Student: The target is a DEK-C domain-containing protein from Fagaceae, or perhaps one domain of it, and the binder is a 94-residue minibinder.
Target sequence: MGLKIQERIEKTVRKILEESDMEKMTEHKIRKQASAELNLDLSDPPFKAFICYVVESFLEQQQQEELE
Starting binder sequence: NKKRKKKVKLSSFSVKHKANKILRKISEKYGVPKEIEDILFDILDELQEIVVKIAVKIINKYPDLSDKEIDKIFKIVEKIFKIIVKILEKIINN

This is the structural model for those sequences.
Amino acid sequence: MGLKIQERIEKTVRKILEESDMEKMTEHKIRKQASAELNLDLSDPPFKAFICYVVESFLEQQQQEELE
Amino acid sequence: NKKRKKKVKLSSFSVKHKANKILRKISEKYGVPKEIEDILFDILDELQEIVVKIAVKIINKYPDLSDKEIDKIFKIVEKIFKIIVKILEKIINN
Repeated sequence: MGLKIQERIEKTVRKILEESDMEKMTEHKIRKQASAELNLDLSDPPFKAFICYVVESFLEQQQQEELE
Repeated sequence: NKKRKKKVKLSSFSVKHKANKILRKISEKYGVPKEIEDILFDILDELQEIVVKIAVKIINKYPDLSDKEIDKIFKIVEKIFKIIVKILEKIINN
């Protein structure tokens, strides 16, 4: 998976996470919305794994901010 | 208060994420077709919405609940989601 594609996916996923109601949002919904926004099929395992990584990175950052 | 609301939103996302990750791995393990995978996630999403809504209503009704008690509520929610995912796995594998 190319670095430019990863950067586009990460930016889009982080934007969706920041704009969404976390109470109602899931990784699956994020992936579907990102797929639509980028006009890319993100259903292959490497894309799903990368999106999972971005989601978990975002959660760690949110938890760190809460401690401060 | 803002900190309590943020904690509840993050906890809600986190417990859903754990279950969704397990279902994704089950789907990959059994080679579930994309159309069926989408249906399974839609079912999980609807069930999770109901359970999270109930948990949040309980937390809002009892404003004196401690962070530890809220954590216990979300541990119960997590257990419910794991049961749902195990049922879905049995359906896929049967």
How does the starting design sit on the target?

Tutor: Two binder helices do the work. On the first, F13 is buried among the target's L17, M22, M25, T26, I30, V55 and L59. Around it, binder L10 rests on Q62, H17 hydrogen-bonds to E27 and E56, K9 pairs with D21, K21 with E56, and R24 with E27. On the second helix, K34 pairs with D41 and E37 with K48, F41 lies against H28, D45 touches T26 and K29, and V56 meets E23. Keep in mind that the structures and the verdicts on binding are all computed, and no experiment stands behind them.

Student: Start with L10, at the edge of the first helix. What does L10I do?

Tutor: L10I is predicted to be neutral, so the starting design stays the running best. L10 lies against the target's Q62, and I10 does the same. Elsewhere, binder H17 loses its hydrogen bond to E27, with no visible cost. The likely reason for the tie is that isoleucine is as greasy as leucine and about the same size.

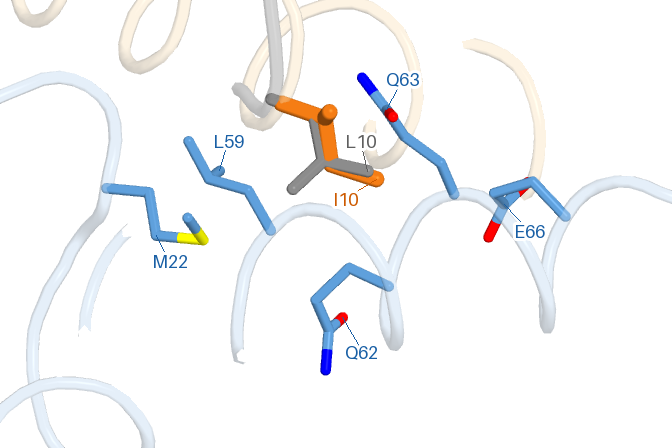
Close-up of L10I, with the old side chain in gray, the new one in orange and target residues M22, L59, Q62, Q63 and E66 in blue. The close-ups each come from a single predicted structure, whose polar contacts are dashed; only those that persist from model to model count as bonds in the text.

Student: One turn earlier is K6. What about K6M?

Tutor: Predicted binding is unchanged, and the starting design is kept. K6 has only faint contact with the target's Q62, E65 and E66, while M6 settles against E66. The mutation gives up a positive charge near two acidic residues, but the lysine was hardly engaged, so there was probably little to lose.

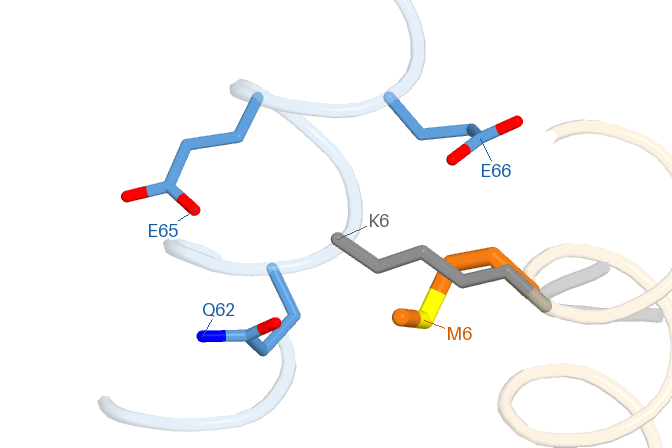
Close-up of K6M, with target residues Q62, E65 and E66.

Student: And K6R, which keeps the charge?

Tutor: Also neutral by prediction, and not carried forward. R6 does reach further than K6: it hydrogen-bonds to the target's Q62 and forms a salt bridge with E65. Those look like gains, yet the candidate ranks level with the running best. Perhaps polar contacts at this outer edge are worth little; the contacts alone don't settle it.

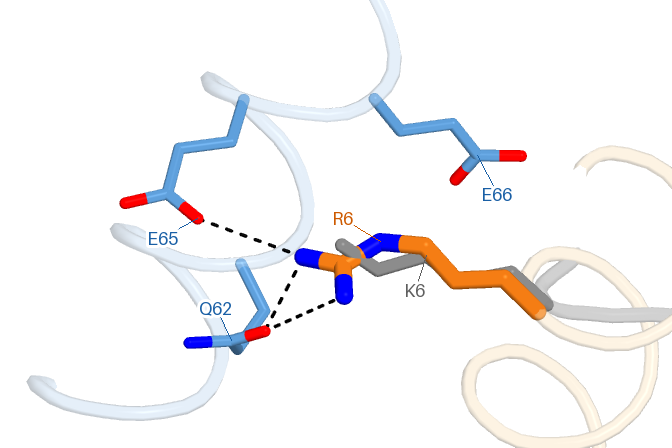
Close-up of K6R, with target residues Q62, E65 and E66.

Student: Back to position 10, with a small polar residue: L10S?

Tutor: This one is predicted to be deleterious, and the running best stands. L10 covers Q62, whereas S10 is too short to do so and only grazes E66. Losing greasy surface here is the probable cause, which fits with isoleucine having been tolerated.

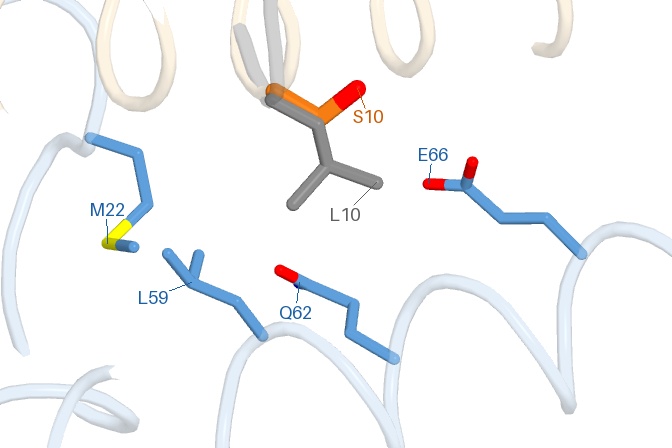
Close-up of L10S, with target residues M22, L59, Q62 and E66.

Student: On the second helix, D38 sits near the target's H28. How does D38T fare?

Tutor: It ranks the same as the running best, which therefore doesn't change. D38 makes only slight contact with H28 in this design, and T38 makes the same slight contact. The mutation removes a negative charge, but in this model that charge has no partner on the target, so a tie is unsurprising.

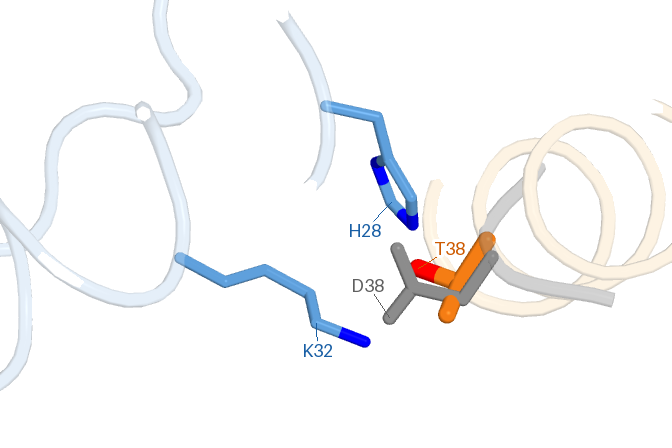
Close-up of D38T, with target residues H28 and K32.

Student: Position 10 again, now with a long charged side chain: L10K?

Tutor: The modelled interface deteriorates, and L10 is retained. K10 leaves Q62 and has only loose contact with Q63 and E66. Even with an acidic residue nearby, no salt bridge forms. The lysine is long enough, so the trouble is more likely its charge in a spot that suits a greasy side chain.

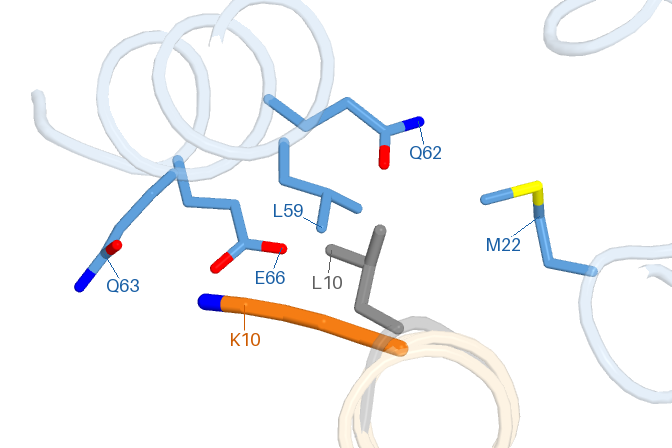
Close-up of L10K, with target residues M22, L59, Q62, Q63 and E66.

Student: Near the far end of the second helix, V56 meets E23. What does V56I change?

Tutor: Nothing that shows in the ranking: V56I is predicted to be neutral and isn't adopted. I56 rests on E23 just as V56 does. On the first helix, S12 loses its contact with E23 and H17 its hydrogen bond to E27. One extra carbon on a similar side chain is a small change, and it seems to buy nothing.

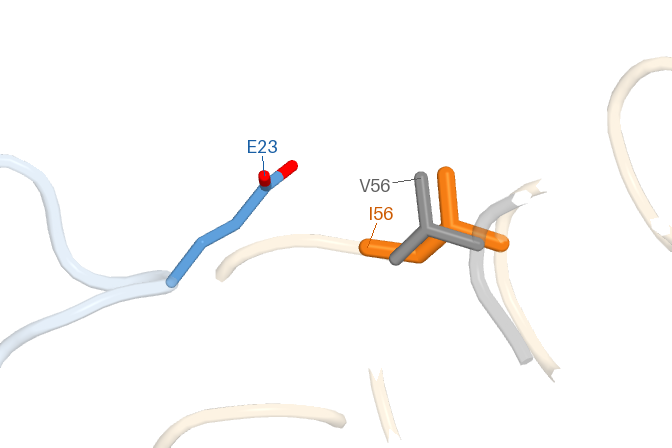
Close-up of V56I, with target residue E23.

Student: E37 forms a salt bridge with the target's K48. What if the charge is reversed, as in E37K?

Tutor: Predicted binding is sharply reduced, and E37 stays. The salt bridge is gone, and K37 now sits close to K48, positive beside positive. Nearby, K34 loses its salt bridge with D41 and its contact with S43, and V56 comes away from E23. Repulsion between like charges is the likely reason.

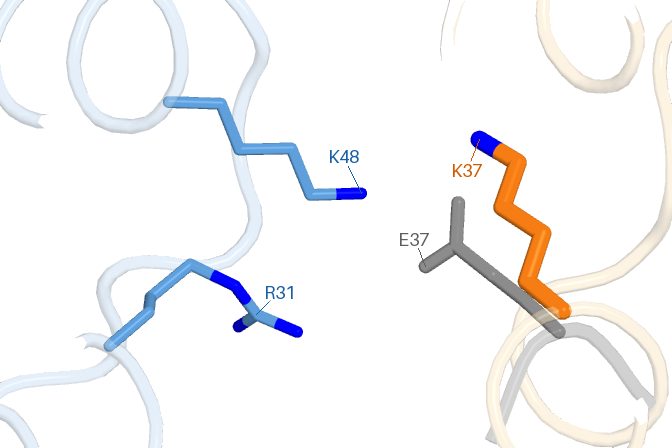
Close-up of E37K, with target residues R31 and K48.

Student: F41 lies against H28. Would a smaller, non-aromatic residue do, as in F41L?

Tutor: F41L is predicted to be beneficial, and it becomes the new running best. L41 still rests on H28. Around it, K34 gains a salt bridge with the target's D44, and the backbone of D38 hydrogen-bonds to H28, with D38 now lying against that histidine too. A plausible reading is that the smaller side chain lets its neighbours come closer.

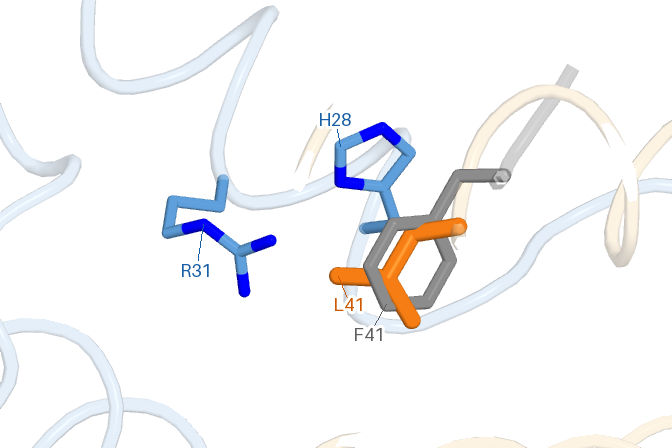
Close-up of F41L, with target residues H28 and R31.

Student: With L41 in place, what about V52T, also on the second helix?

Tutor: The two rank level, so the F41L design carries on as it is. V52 only brushes the target's E23, and T52 does no more. Threonine is close to valine in size but more polar, and at a position with so little contact the difference probably has nothing to act on.

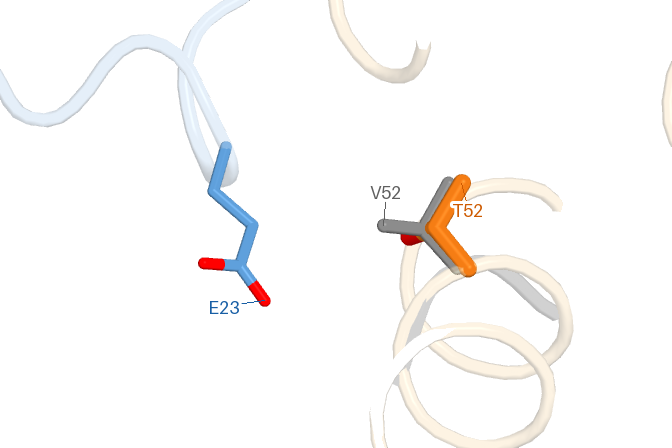
Close-up of V52T, with target residue E23.

Student: K9 pairs with D21 on the target. Could an aromatic do better there, as in K9F?

Tutor: It is expected to hurt badly, and K9 is kept. F9 gives up the salt bridge with D21 and lies against M22 instead, while binder K16 gains a hydrogen bond to the backbone of M22. So there are new contacts, greasy ones included, but they don't make up for the change. The lost charge pairing is the most likely cause.

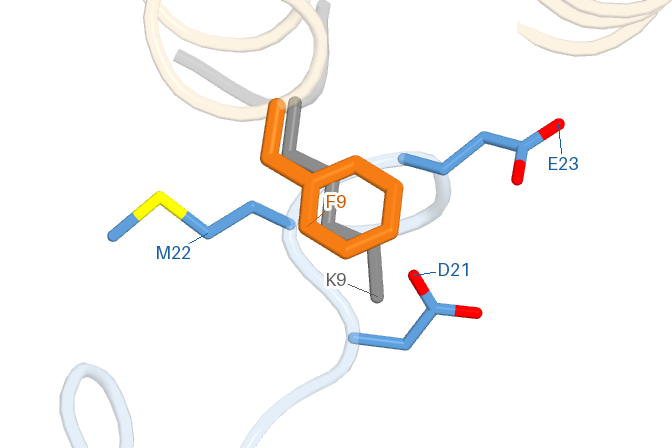
Close-up of K9F, with target residues D21, M22 and E23.

Student: E37K was tried on the starting design. Does it look any different now that L41 is there?

Tutor: No, the candidate again ranks far lower, and E37 remains. In the running best, E37 both touches K48 and forms a salt bridge with it. With K37, the prediction no longer places the binder on the target with any confidence, so there are no contacts to compare. Putting a positive charge opposite K48 is still the natural suspect.

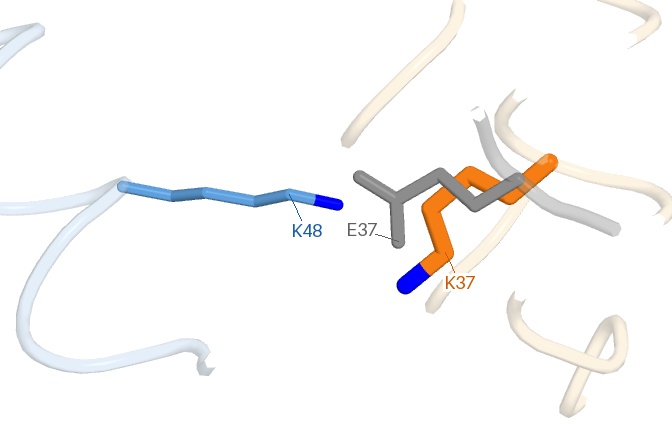
Close-up of E37K in the F41L design, with target residue K48.

Student: Now the buried F13. F13Y adds just one hydroxyl. How does it do?

Tutor: The modelled interface deteriorates, so F13 stays. Y13 keeps its place among M22, M25, T26, I30, V55 and L59 and even gains a hydrogen bond to the backbone of E27, but it loses contact with L17. The hydroxyl probably costs more in this greasy pocket than its hydrogen bond returns.

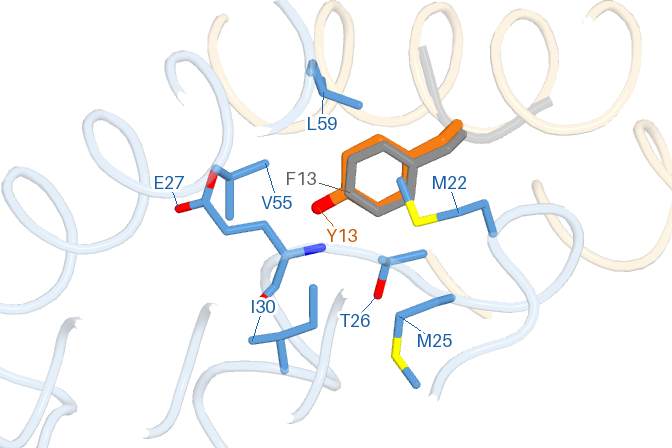
Close-up of F13Y, with target residues M22, M25, T26, E27, I30, V55 and L59.

Student: Position 10 once more, with a ring that is also polar: L10H?

Tutor: It ranks lower than the running best, and L10 holds its place. H10 moves off Q62 and lies against L59 and Q63, so it isn't short of contacts. As with serine and lysine, the common thread seems to be polarity where a greasy side chain is favored.

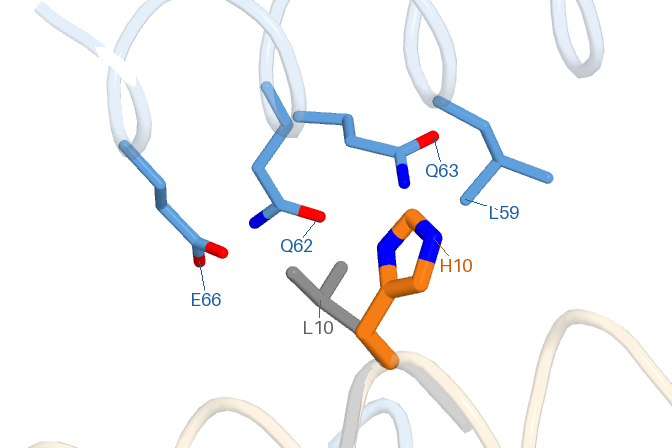
Close-up of L10H, with target residues L59, Q62, Q63 and E66.

Student: Does L41 itself need to be greasy? What happens with L41Q?

Tutor: Predicted binding is unchanged, and L41 is kept. Q41 lies against H28 much as L41 does. So the gain from F41L may owe less to leucine's greasiness than to the absence of the bulky aromatic ring, since a polar side chain of similar length does equally well.

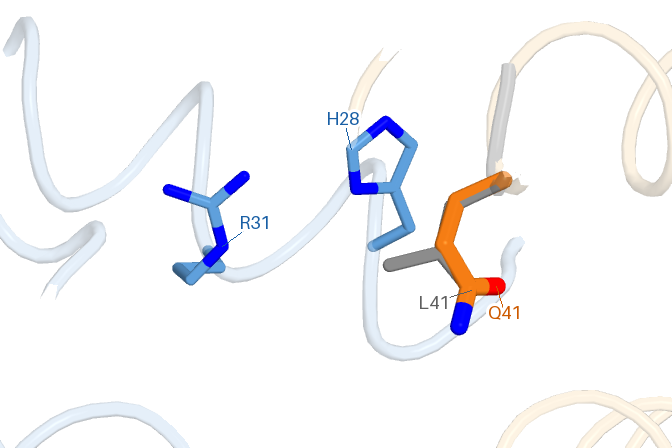
Close-up of L41Q, with target residues H28 and R31.

Student: D45 hydrogen-bonds to T26 and touches H28 and K29. What does D45E do, with the same charge on a longer arm?

Tutor: It comes out neutral, and D45 is retained. E45 keeps the hydrogen bond to T26 and the contact with H28, but leaves K29. On the first helix, H17 loses its hydrogen bond to E27 and its contact with V55, and R24 shifts off C52 to sit near K48, like charge beside like. The preserved charge and hydrogen bond probably explain why so little changes overall.

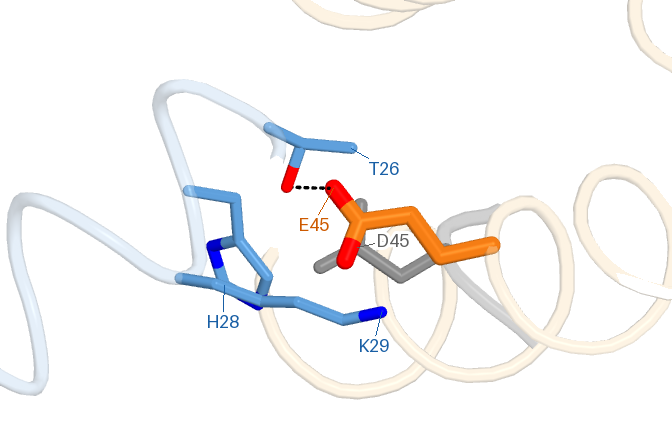
Close-up of D45E, with target residues T26, H28 and K29.

Student: R24 pairs with E27 but also sits near the target's R31. What about R24S?

Tutor: R24S is predicted to be neutral, so the running best doesn't move. S24 gives up the salt bridge with E27 and the contact with C52, and has only slight contact with K48. It also removes a positive charge from beside R31, so loss and relief may roughly cancel. On the second helix, D38 trades its salt bridge with K48 for one with K32.

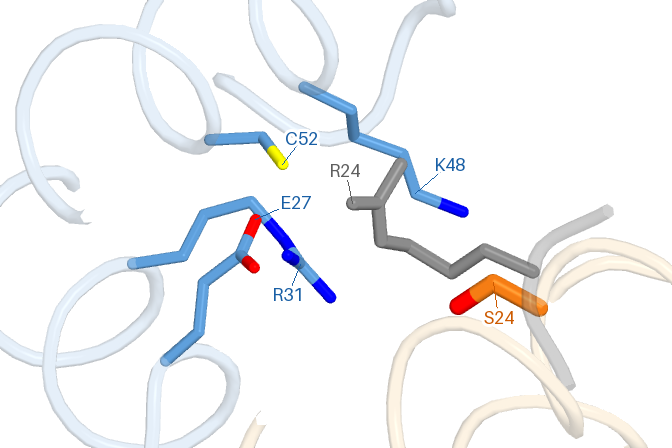
Close-up of R24S, with target residues E27, R31, K48 and C52.

Student: H17 hydrogen-bonds to E27 and E56 and touches V55. What if it becomes an aromatic without the polarity, H17F?

Tutor: H17F is predicted to be beneficial and becomes the new running best. F17 gives up both hydrogen bonds, but it lies against E27, C52, V55, E56 and L59, a wider stretch of the target than H17 covered. The likely reason is that a greasy ring suits the surface around C52, V55 and L59 better than a polar one.

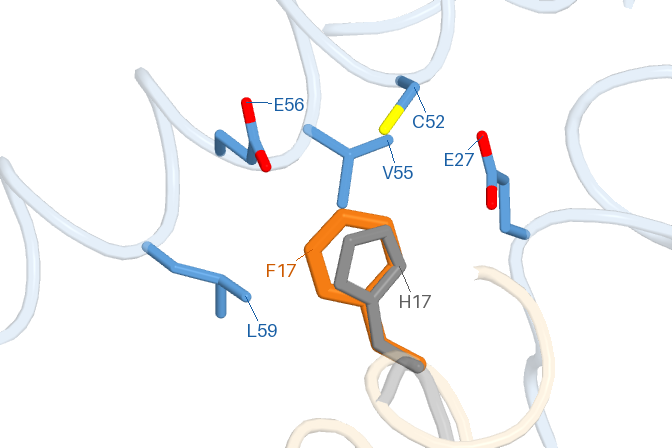
Close-up of H17F, with target residues E27, C52, V55, E56 and L59.

Student: So where does that leave us?

Tutor: The overall best is the starting design with two mutations, F41L and H17F. It is predicted to rank far above the start, with a confidently modelled interface.
Final binder sequence: NKKRKKKVKLSSFSVKFKANKILRKISEKYGVPKEIEDILLDILDELQEIVVKIAVKIINKYPDLSDKEIDKIFKIVEKIFKIIVKILEKIINN

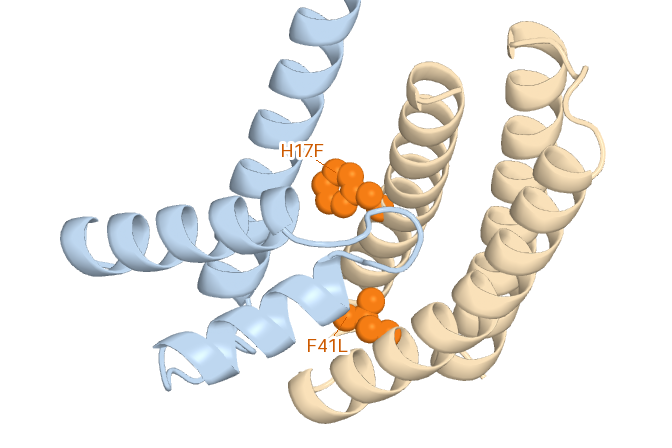
The whole final complex, with the target in pale blue, the binder in pale orange and the side chains that differ from the start as orange spheres.

Student: What does this target seem to want from a binder?

Tutor: The predictions favor a greasy stripe on the first helix, flanked by well-placed charges. F13 is its center, filling the pocket formed by L17, M22, M25, T26, I30, V55 and L59, and even one added hydroxyl is expected to hurt. Position 17, beside it, favors phenylalanine over histidine. Position 10 wants a greasy side chain such as leucine or isoleucine; serine, lysine and histidine all rank lower.

Student: And the charges?

Tutor: Two matter most among those tested. K9 faces D21 and should stay positive, going by the one replacement tried, phenylalanine. E37 faces K48, and reversing its charge is strongly disfavored in both designs where it was tried. Not every salt bridge counts as much: R24 can become serine, and K6R gains one, without any predicted change.

Student: Where is there freedom?

Tutor: At position 41, leucine beats phenylalanine against H28, and glutamine matches leucine, so avoiding the large ring seems to matter more than being greasy. The single swaps K6M, D38T, D45E, V52T and V56I are all predicted to be neutral, though D38T was tested only before F41L brought D38 closer to H28. The things to avoid are polar groups along the greasy stripe and a positive charge facing K48. A new contact is also no guarantee of a gain: K9F, F13Y and L10H each make one and still rank lower.